The target is a group II intron maturase-specific domain-containing protein from Bacteroidota.

Target sequence: MTFKSVVGIAQKLNPRIRGWINYYGKYRISNLHSVFKLVNLRLVRWARIRYKRYKTSIKRAYKWLTRVQQQYPYLFYHWQLGFLS

Starting nanobody, numbered sequentially along its chain: QVQLQESGGGLVQAGGSLRLSCAASGSTYIPLLMGWYRQAPGKEREFVATITLFGRTNYADSVKGRFTISRDNAKNTVYLQMNSLKPEDTAVYYCAVDTRLIYPFPGNYDYWGQGTQVTVSS

Co-folded model of the target and the binder:
């Protein structure tokens, strides 16, 4: 599966992120932490497939994720709420 | 249908400390944004501090370094630790909560507390 940009991923994923916040936020916030950690990891893995410079270094891909979060802090709903990296 | 219960206000001498608490209760969604505002006599209500569900904070310049906002998501409670209090901090402090909005944040809160008086004497 190939997405053309991280903006496109956010558009597809944000409705699902909102649903997870609504479902888990009252009673199961630890599940929410686990889900959003996996979402951020999937973004890192997507970047490693998308960009050759990140393919061999997960550390560089996480630095890419941090840079995106700094430039677009509201791109994903969980980032807006303070769930980074 | 969120109900907000504020506590911790009172009279304190300049240089002193107070800790405000605000517990949110009800059958609605978890508060995504919680905050503190204050209103002194004859002035408009002003922003003090906010905190998001996962701990992103923002402070008014007038309180940075002296006030710390925090929250306990298990208790749906927000706190304001106020140190180095000045007479200018005297106001009614209001808790505010938003359960609906993620972004863009419009500054409208869907629930407000009734306020707690903080008085700082010189």
């Amino acid at each position: 599966m190939t997405f053309k940009s991280v903006v496109g991923i956010a558009q597809k994923l944000n409705p699902r992120i909102r649903g997870w916040i609504n479902y888990y936020g009252k009673y199961r916030i630890s599940n929410l932490h686990s889900v959003f950690k996996l979402v951020n990891l999937r973004l890192v893995r997507w970047a490693r497939i998308r960009y050759k410079r990140y393919k061999t270094s997960i550390k560089r891909a996480y630095k890419w994720l941090t840079r995106v979060q700094q430039q677009y802090p509201y791109l994903f709903y969980h980032w807006q709420l303070g769930f980074l990296s | 249908q969120v109900q907000l219960q504020e506590s911790g206000g009172g009279l304190v001498q300049a240089g002193g400390s107070l800790r405000l608490s605000c517990a949110a209760s009800g059958s609605t969604y978890i508060p995504l944004l919680m905050g503190w505002y204050r209103q002194a006599p004859g002035k408009e209500r002003e922003f003090v501090a906010t905190i998001t569900l996962f701990g992103r904070t923002n402070y008014a310049d007038s309180v940075k370094g002296r006030f710390t906002i925090s929250r306990d998501n298990a208790k749906n409670t927000v706190y304001l630790q106020m140190n180095s209090l000045k007479p200018e901090d005297t106001a009614v402090y209001y808790c505010a909560v938003d359960t609906r909005l993620i972004y863009p944040f419009p500054g409208n809160y869907d629930y407000w507390g009734q306020g707690t008086q903080v008085t700082v004497s010189s």

Every structure and binding effect described here is computed, and none has been measured.

What happens when the binder takes L53N/I102P?

Prediction: The variant scores far below the starting design. Binder Leu53 in CDR2 originally rests against target Leu81, while Ile102 in CDR3 only grazes target Arg18, Tyr77 and Gln80. After the swaps, no reliable binding pose emerges. Losing a hydrophobic contact or stiffening CDR3 with proline could each be responsible.

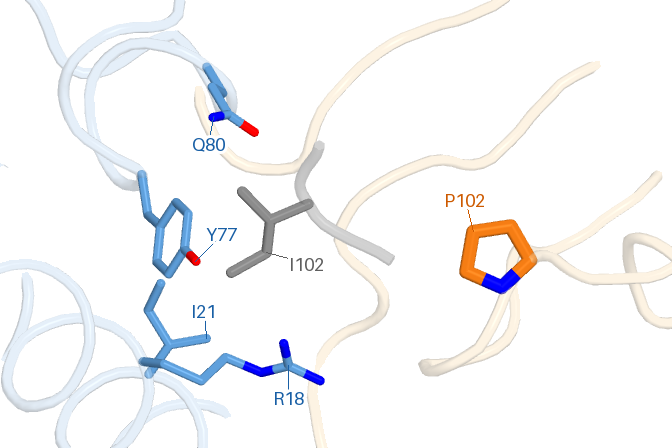
I102P on the earlier pose, near target Arg18, Tyr77 and Gln80, with the old side chain gray, the new one orange and target residues blue. These views use one predicted model apiece and draw its polar contacts as dashes; some don't hold up in repeat predictions, and the text doesn't count them.

How does T52Y/R56Q, a pair of swaps in CDR2, fare?

Prediction: It is strongly disfavored by the calculation. Binder Thr52 touches target Leu81 and hydrogen-bonds to its backbone, and binder Arg56 both contacts and hydrogen-bonds to target Tyr74. The variant cannot be placed with confidence. Tyrosine may be too large for the first site, or glutamine too short for the second.

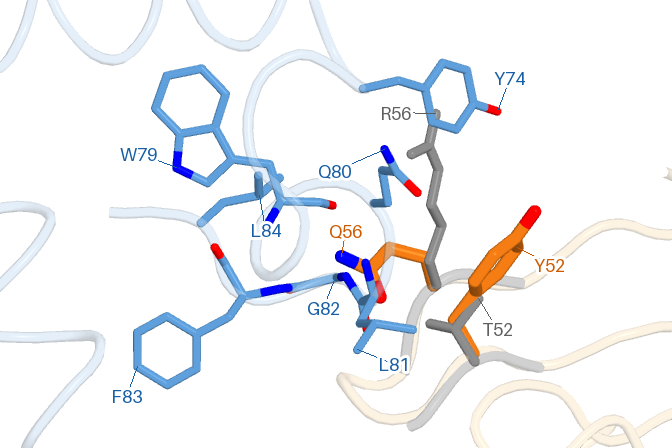
T52Y/R56Q on the earlier pose, beside target Tyr74 and Leu81.

What does a larger ring in CDR3, Y103W, do?

Prediction: This swap is expected to hurt. Binder Tyr103 lies against target Tyr74 and Gln80, and with tryptophan the pose becomes uncertain. The double ring probably fits poorly in that space.

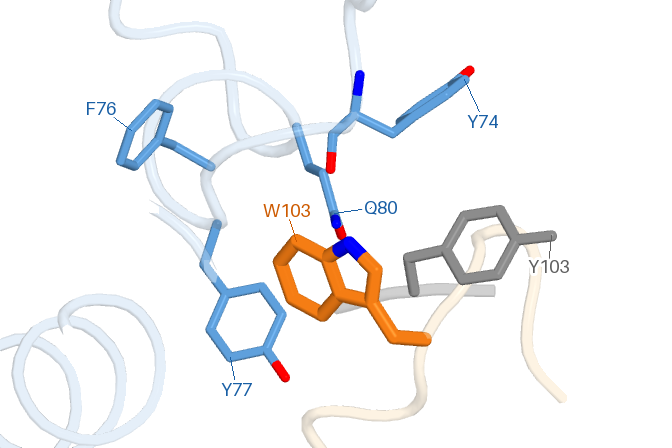
Y103W on the earlier pose, next to target Tyr74 and Gln80.

And if the binder receives R56W?

Prediction: The modelled interface deteriorates sharply. With the arginine that bonds to target Tyr74 replaced, no dependable pose remains. Tryptophan is rigid, bulky and uncharged, and may be unable to put a hydrogen-bond donor where flexible arginine can.

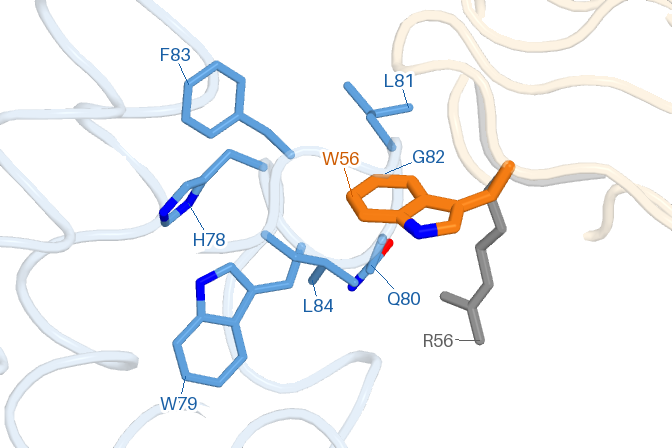
R56W on the earlier pose, with target Trp79, Leu81 and Gly82.

Does exchanging one positive charge for another, R100K, matter?

Prediction: It is predicted to be neutral, so the starting design remains the current lead. Neither side chain at this CDR3 position holds a steady contact with the target. Binder Phe54 loses touch with target His33, at no evident cost.

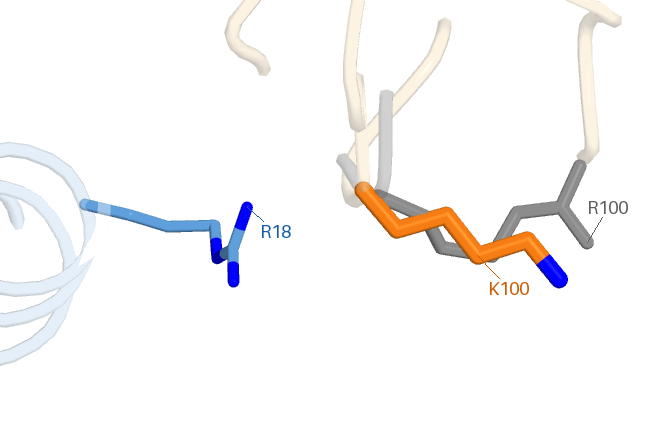
R100K, shown with target Arg18.

What follows from D98N/Y103F in CDR3?

Prediction: The variant scores about level with the current lead and is not kept. Binder position 98 has no lasting contact before or after, and Phe103 gives up tyrosine's contacts with target Tyr74 and Gln80. New packing may compensate, as binder Leu32 meets target Ile21 and binder Leu101 meets target Arg18.

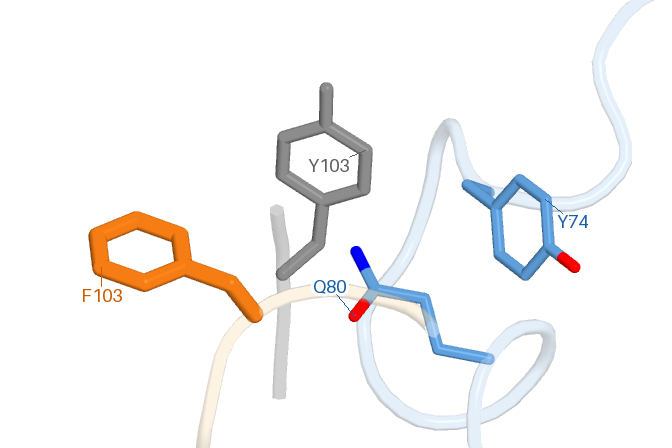
Y103F beside target Tyr74 and Gln80.

How does the binder respond to I30F/F54M/G55R?

Prediction: The combination is predicted to be highly deleterious. In the current lead, Phe54 nestles among target Leu32, His33, Phe36, Leu81, Gly82 and Phe83, and its backbone bonds to that of Leu81. Binder Ile30 meets target Gly25, and binder Gly55 skims target Leu81. The variant has no trustworthy pose, perhaps because the largely hydrophobic pocket loses its ring or because the other two swaps add bulk.

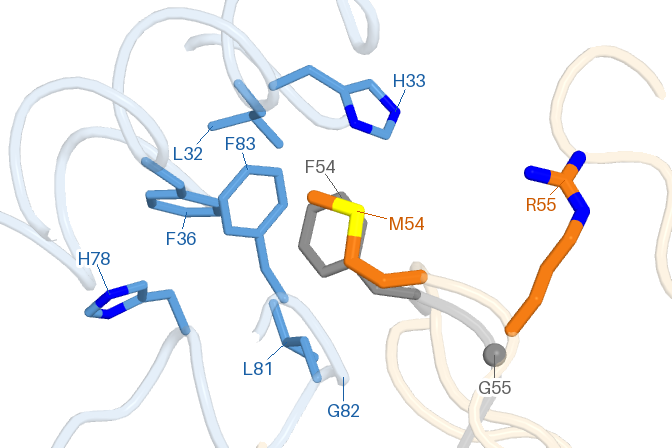
F54M/G55R among target Phe36, Leu81 and Phe83.

What about Y29N/T99V, spanning CDR1 and CDR3?

Prediction: The calculation favors this pair, and the variant becomes the current lead. Binder Tyr29 leans on target Asn22, whereas Asn29 has no steady partner. Binder position 99 has none in either form, so these contacts do not explain the gain.

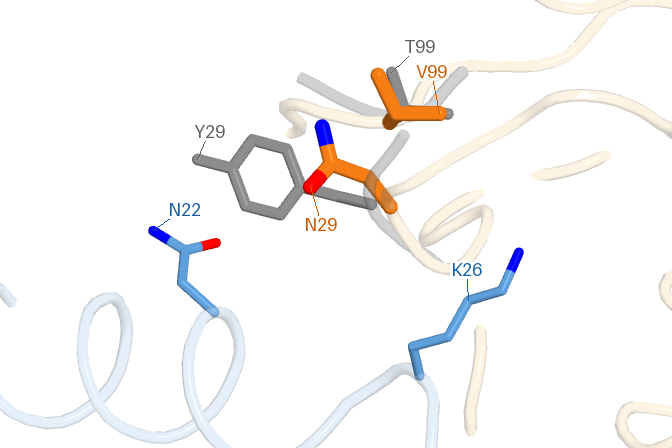
Y29N/T99V, shown with target Asn22 and Lys26.

With those swaps carried forward, what does F54Y/L101I do?

Prediction: It scores far below the current lead. There, binder Phe54 fills its pocket, which now includes target Ile29, and binder Leu101 touches target Gln80 while its backbone bonds to target Tyr77. The variant's placement is unreliable. Burying a hydroxyl could be costly, as could isoleucine's branching close to the CDR3 backbone.

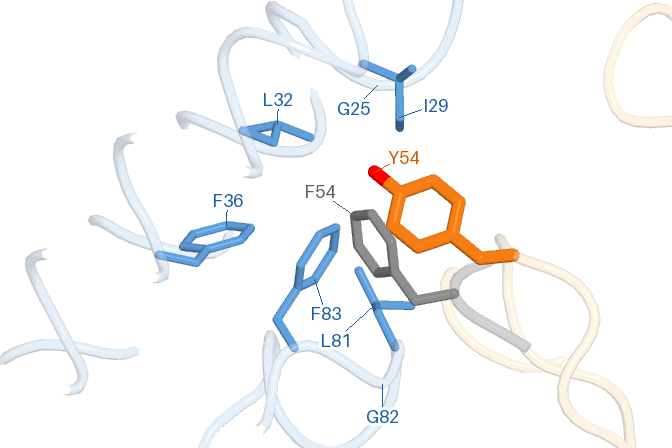
F54Y among target Ile29, Phe36 and Leu81.

How does F54L fare by itself?

Prediction: The modelled interface deteriorates. Binder Leu54 still reaches target Ile29, Phe36 and Leu81, but loses the rest of the pocket and the backbone bond to Leu81. Binder Leu53 parts from target Ile29, and binder Arg56 from target Pro73 and Tyr74. New contacts from CDR1 to target Arg18 and Asn22 apparently fall short of compensating.

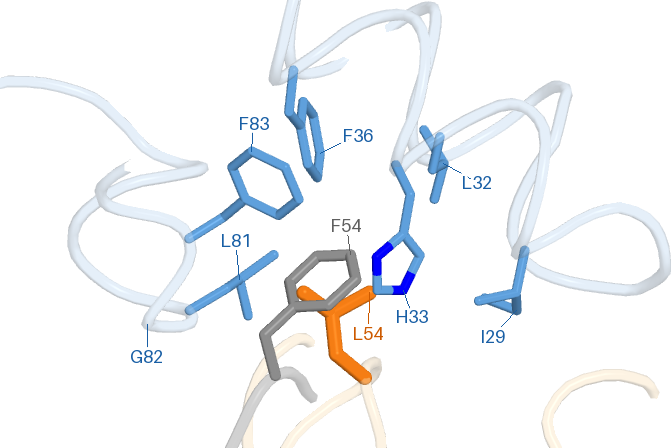
F54L with target Ile29, Phe36, Leu81 and Phe83.

What comes of T52N/L101G/Y103F?

Prediction: Little net change is expected, and the current lead stays. The pose shifts, with binder Asn52 keeping the bond to the backbone of target Leu81 but not the packing. The backbone at binder position 101 switches its bond from target Tyr77 to Gln80, and binder Phe103 settles against target Phe3 and Leu75, where tyrosine only brushed Gln80. CDR1 gains target Arg18 and Asn22, but binder Phe54 and Arg56 each lose a bond to the target backbone, so gains and losses may cancel.

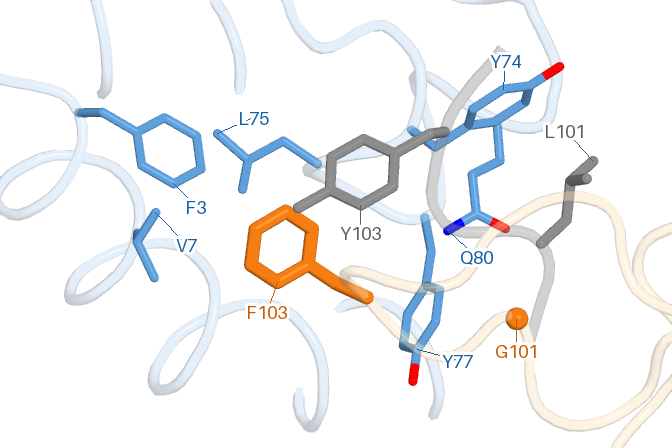
L101G/Y103F near target Phe3, Leu75 and Gln80, with the old binder laid onto the new pose.

What is the effect of I30V/D98N/R100K?

Prediction: These swaps are expected to hurt badly. Binder Ile30 sits against target Gly25, binder Arg100 just reaches target Tyr77, and binder Asp98 has no stable partner. No credible pose survives. D98N and R100K each appeared in neutral variants, which casts suspicion on the shorter Val30, although no variant isolates it.

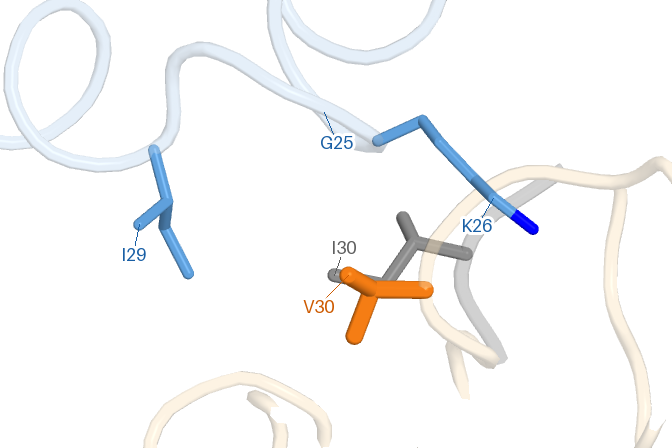
I30V on the earlier pose, near target Gly25, Lys26 and Ile29.

What if L32G removes a side chain from CDR1?

Prediction: The calculation strongly disfavors it. Binder Leu32 makes only glancing contact with target Ile21, Tyr77 and Leu81, yet glycine leaves the pose unresolved. Such light contacts hardly explain the loss. Leucine may support the neighboring loops, or glycine may make CDR1 too flexible.

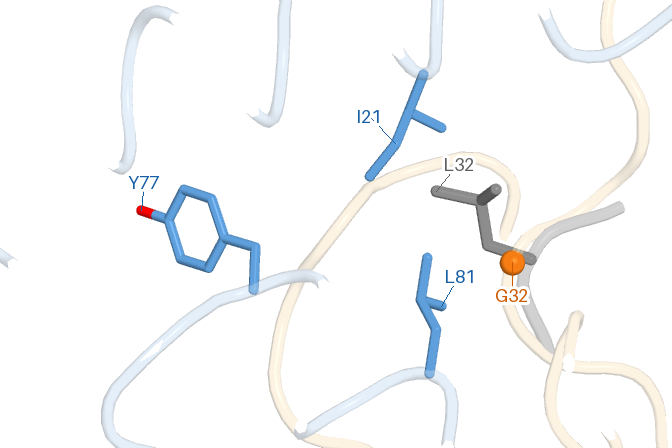
L32G near target Ile21, Tyr77 and Leu81.

Where does F54H/R56E/L101Y land?

Prediction: It scores far below the current lead, with no convincing pose. Polar histidine replaces the binder's pocket-filling Phe54, and glutamate cannot donate the bonds that Arg56 makes to the backbone of target Pro73 and Trp79. Tyrosine also adds bulk where binder Leu101 meets target Gln80. Any of these could contribute.

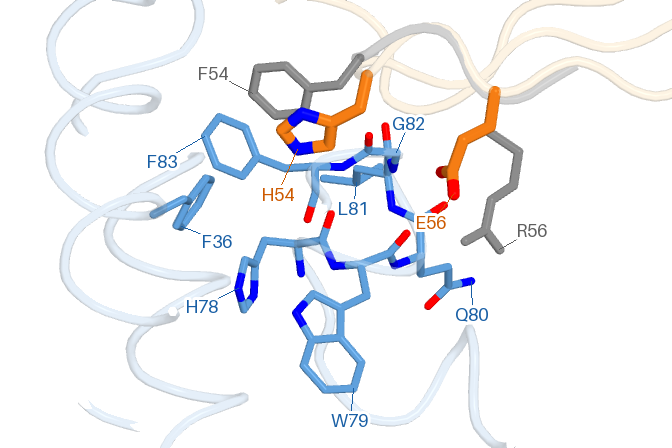
F54H/R56E on the earlier pose, with target Phe36, Trp79 and Leu81.

What does L101G do alone?

Prediction: It is predicted to be deleterious. Binder Gly101 keeps neither the backbone bond to target Tyr77 nor the contact with target Gln80, and binder Arg56 slips off target Tyr74. Although binder Leu32 gains packing against target Leu81, this pose seems to rely on Leu101 to steady CDR3.

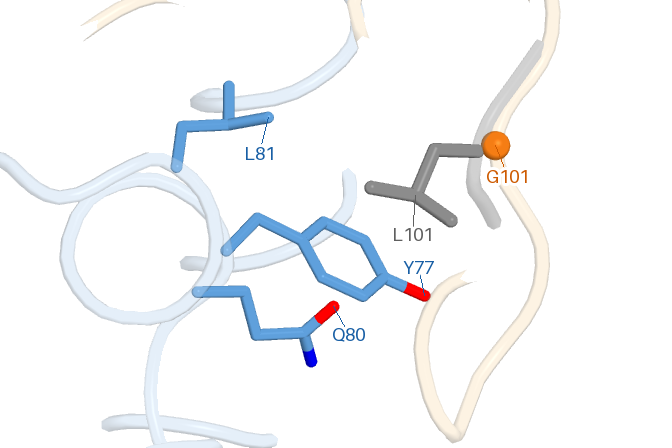
L101G beside target Tyr77, Gln80 and Leu81.

How do the adjacent CDR2 swaps T52N/L53V/F54L fare?

Prediction: The modelled interface improves, making this the current lead. In a shifted pose, binder Asn52 preserves both the bond and the packing with target Leu81. Binder Val53 meets target Ile21 and Leu81 instead of Ile29, and binder Leu54 keeps only target Phe36 and Leu81. Binder Arg56 leaves target Pro73, Tyr74 and Trp79.

Meanwhile, binder Asn29 touches target Arg18 and bonds to target Asn22, and the backbone of binder Ile30 bonds to that arginine. Since F54L alone is disfavored despite the same CDR1 gains, its neighbors probably help leucine fit.

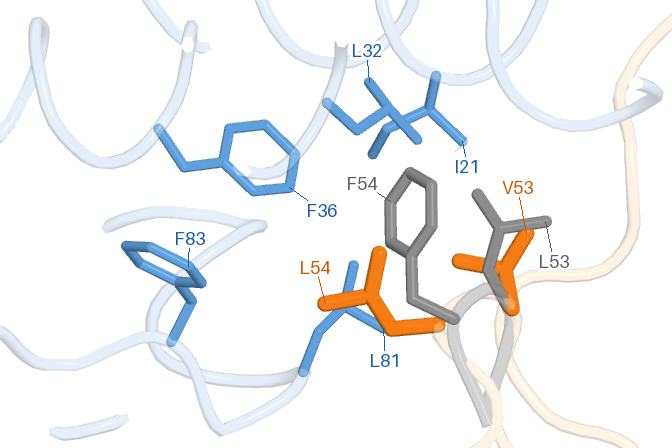
L53V/F54L near target Ile21, Phe36 and Leu81, with the old binder laid onto the new pose.

On this background, what does R56H/V99Y change?

Prediction: The pair is predicted to be neutral and is not carried forward. Binder His56 touches target Gly82 as arginine does, while its hydrogen bond moves from the backbone of Gly82 to that of Leu81. Binder position 99 bonds to target Arg18 through its own backbone either way, which may explain its tolerance.

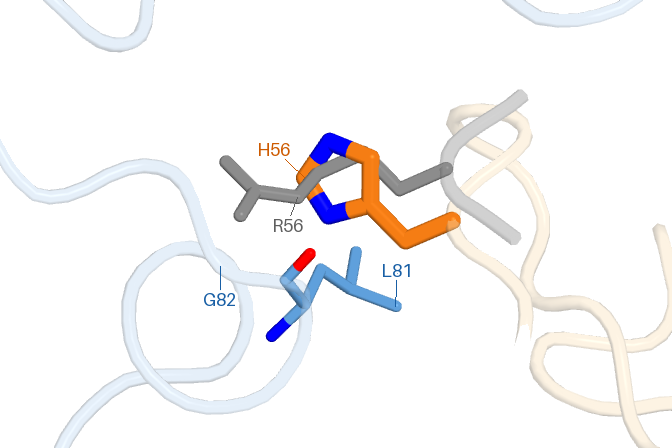
R56H beside target Leu81 and Gly82.

What happens when L101G is applied to the current lead?

Prediction: It is strongly favored, and the variant takes over as the current lead. Binder Leu101 lies against target Gln80 and Leu81 and bonds to Gln80 through its backbone, whereas Gly101 only skims target Tyr77 and Gln80. The backbone of binder Arg100 gains a bond to target Tyr77, and binder Pro104 leaves target Tyr74. Glycine may let CDR3 settle into the shifted pose. The same swap is disfavored before the CDR2 changes, so its value depends on context.

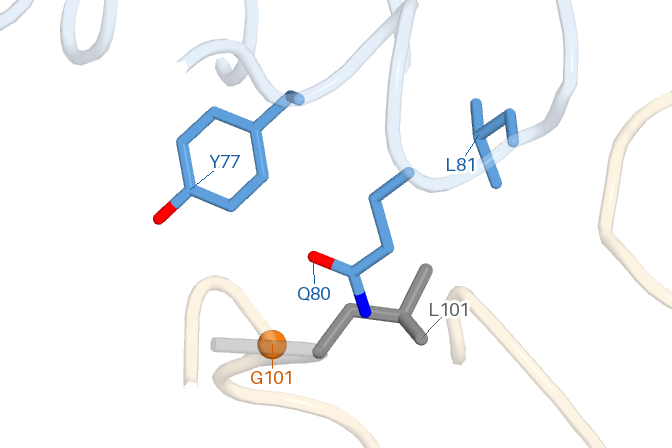
L101G with target Tyr77, Gln80 and Leu81.

What results from N29Q/I30T/I102N?

Prediction: The modelled interface deteriorates severely, leaving no reliable pose. In the current lead, Asn29 and the Ile30 backbone engage target Arg18 and Asn22, and Ile30 also covers target Asn22 and Gly25. The backbone of binder Ile102 bonds to target Gln80. A longer amide may misplace a hydrogen bond, or replacing the isoleucines with polar residues may unsettle the loops.

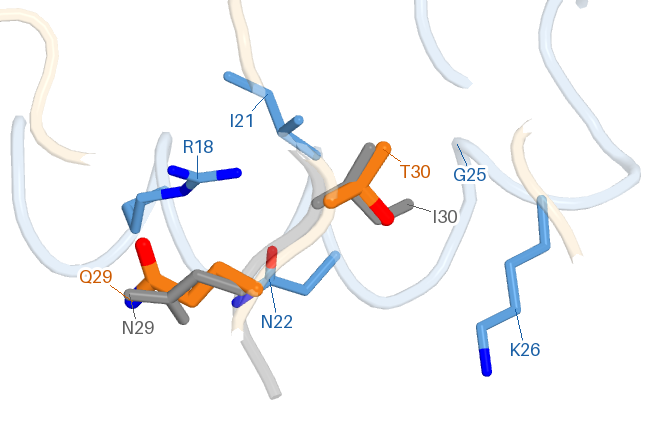
N29Q/I30T on the earlier pose, near target Arg18, Asn22 and Gly25.

The best design overall carries Y29N/T52N/L53V/F54L/T99V/L101G. It scores far above the start, and its interface is predicted with confidence.

Final sequence: QVQLQESGGGLVQAGGSLRLSCAASGSTNIPLLMGWYRQAPGKEREFVATINVLGRTNYADSVKGRFTISRDNAKNTVYLQMNSLKPEDTAVYYCAVDVRGIYPFPGNYDYWGQGTQVTVSS

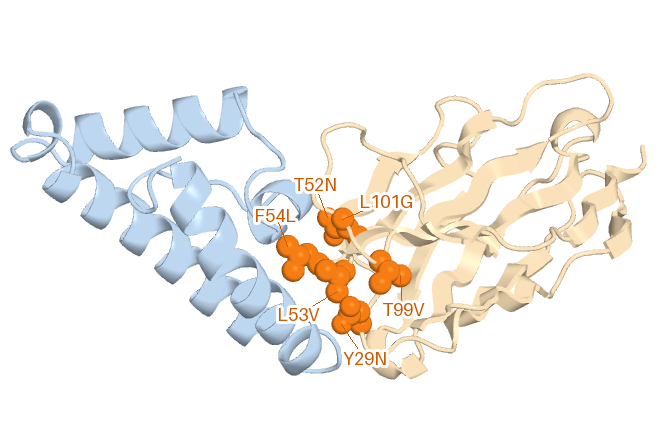
The final complex, with the target pale blue, the binder pale orange and side chains that differ from the start as orange spheres.

Against this target, the predictions favor a CDR2 fitted around target Leu81. That means a small hydrogen-bonding side chain at binder position 52 and hydrophobic ones at 53 and 54, reaching target Ile21 and Phe36. Asn52, Val53 and Leu54 are favored together, although phenylalanine is preferred at 54 beside the original neighbors. Binder position 56 suits a donor to the target backbone, such as arginine or possibly histidine.

In CDR1, the favored arrangement sets Asn29 and Ile30 against the target patch of Arg18, Asn22 and Gly25, and keeps hydrophobic binder Leu32 against target Arg18, Ile21 and Tyr77. CDR3 contributes mostly hydrogen bonds, from binder Asp98 and the backbone at 99, 100 and 102 to target Arg18, Tyr77 and Gln80. Glycine at binder position 101 is favored only once the three CDR2 swaps are in place. Binder Pro106 adds packing against target Tyr74, and framework Asn73 and Ala74 meet target Gly25 through Tyr27.

The calculations argue against glycine at binder position 32 and tryptophan at 56 or 103. Polar rings at 54 and replacements for Ile30 also look risky, though they appear only alongside other swaps.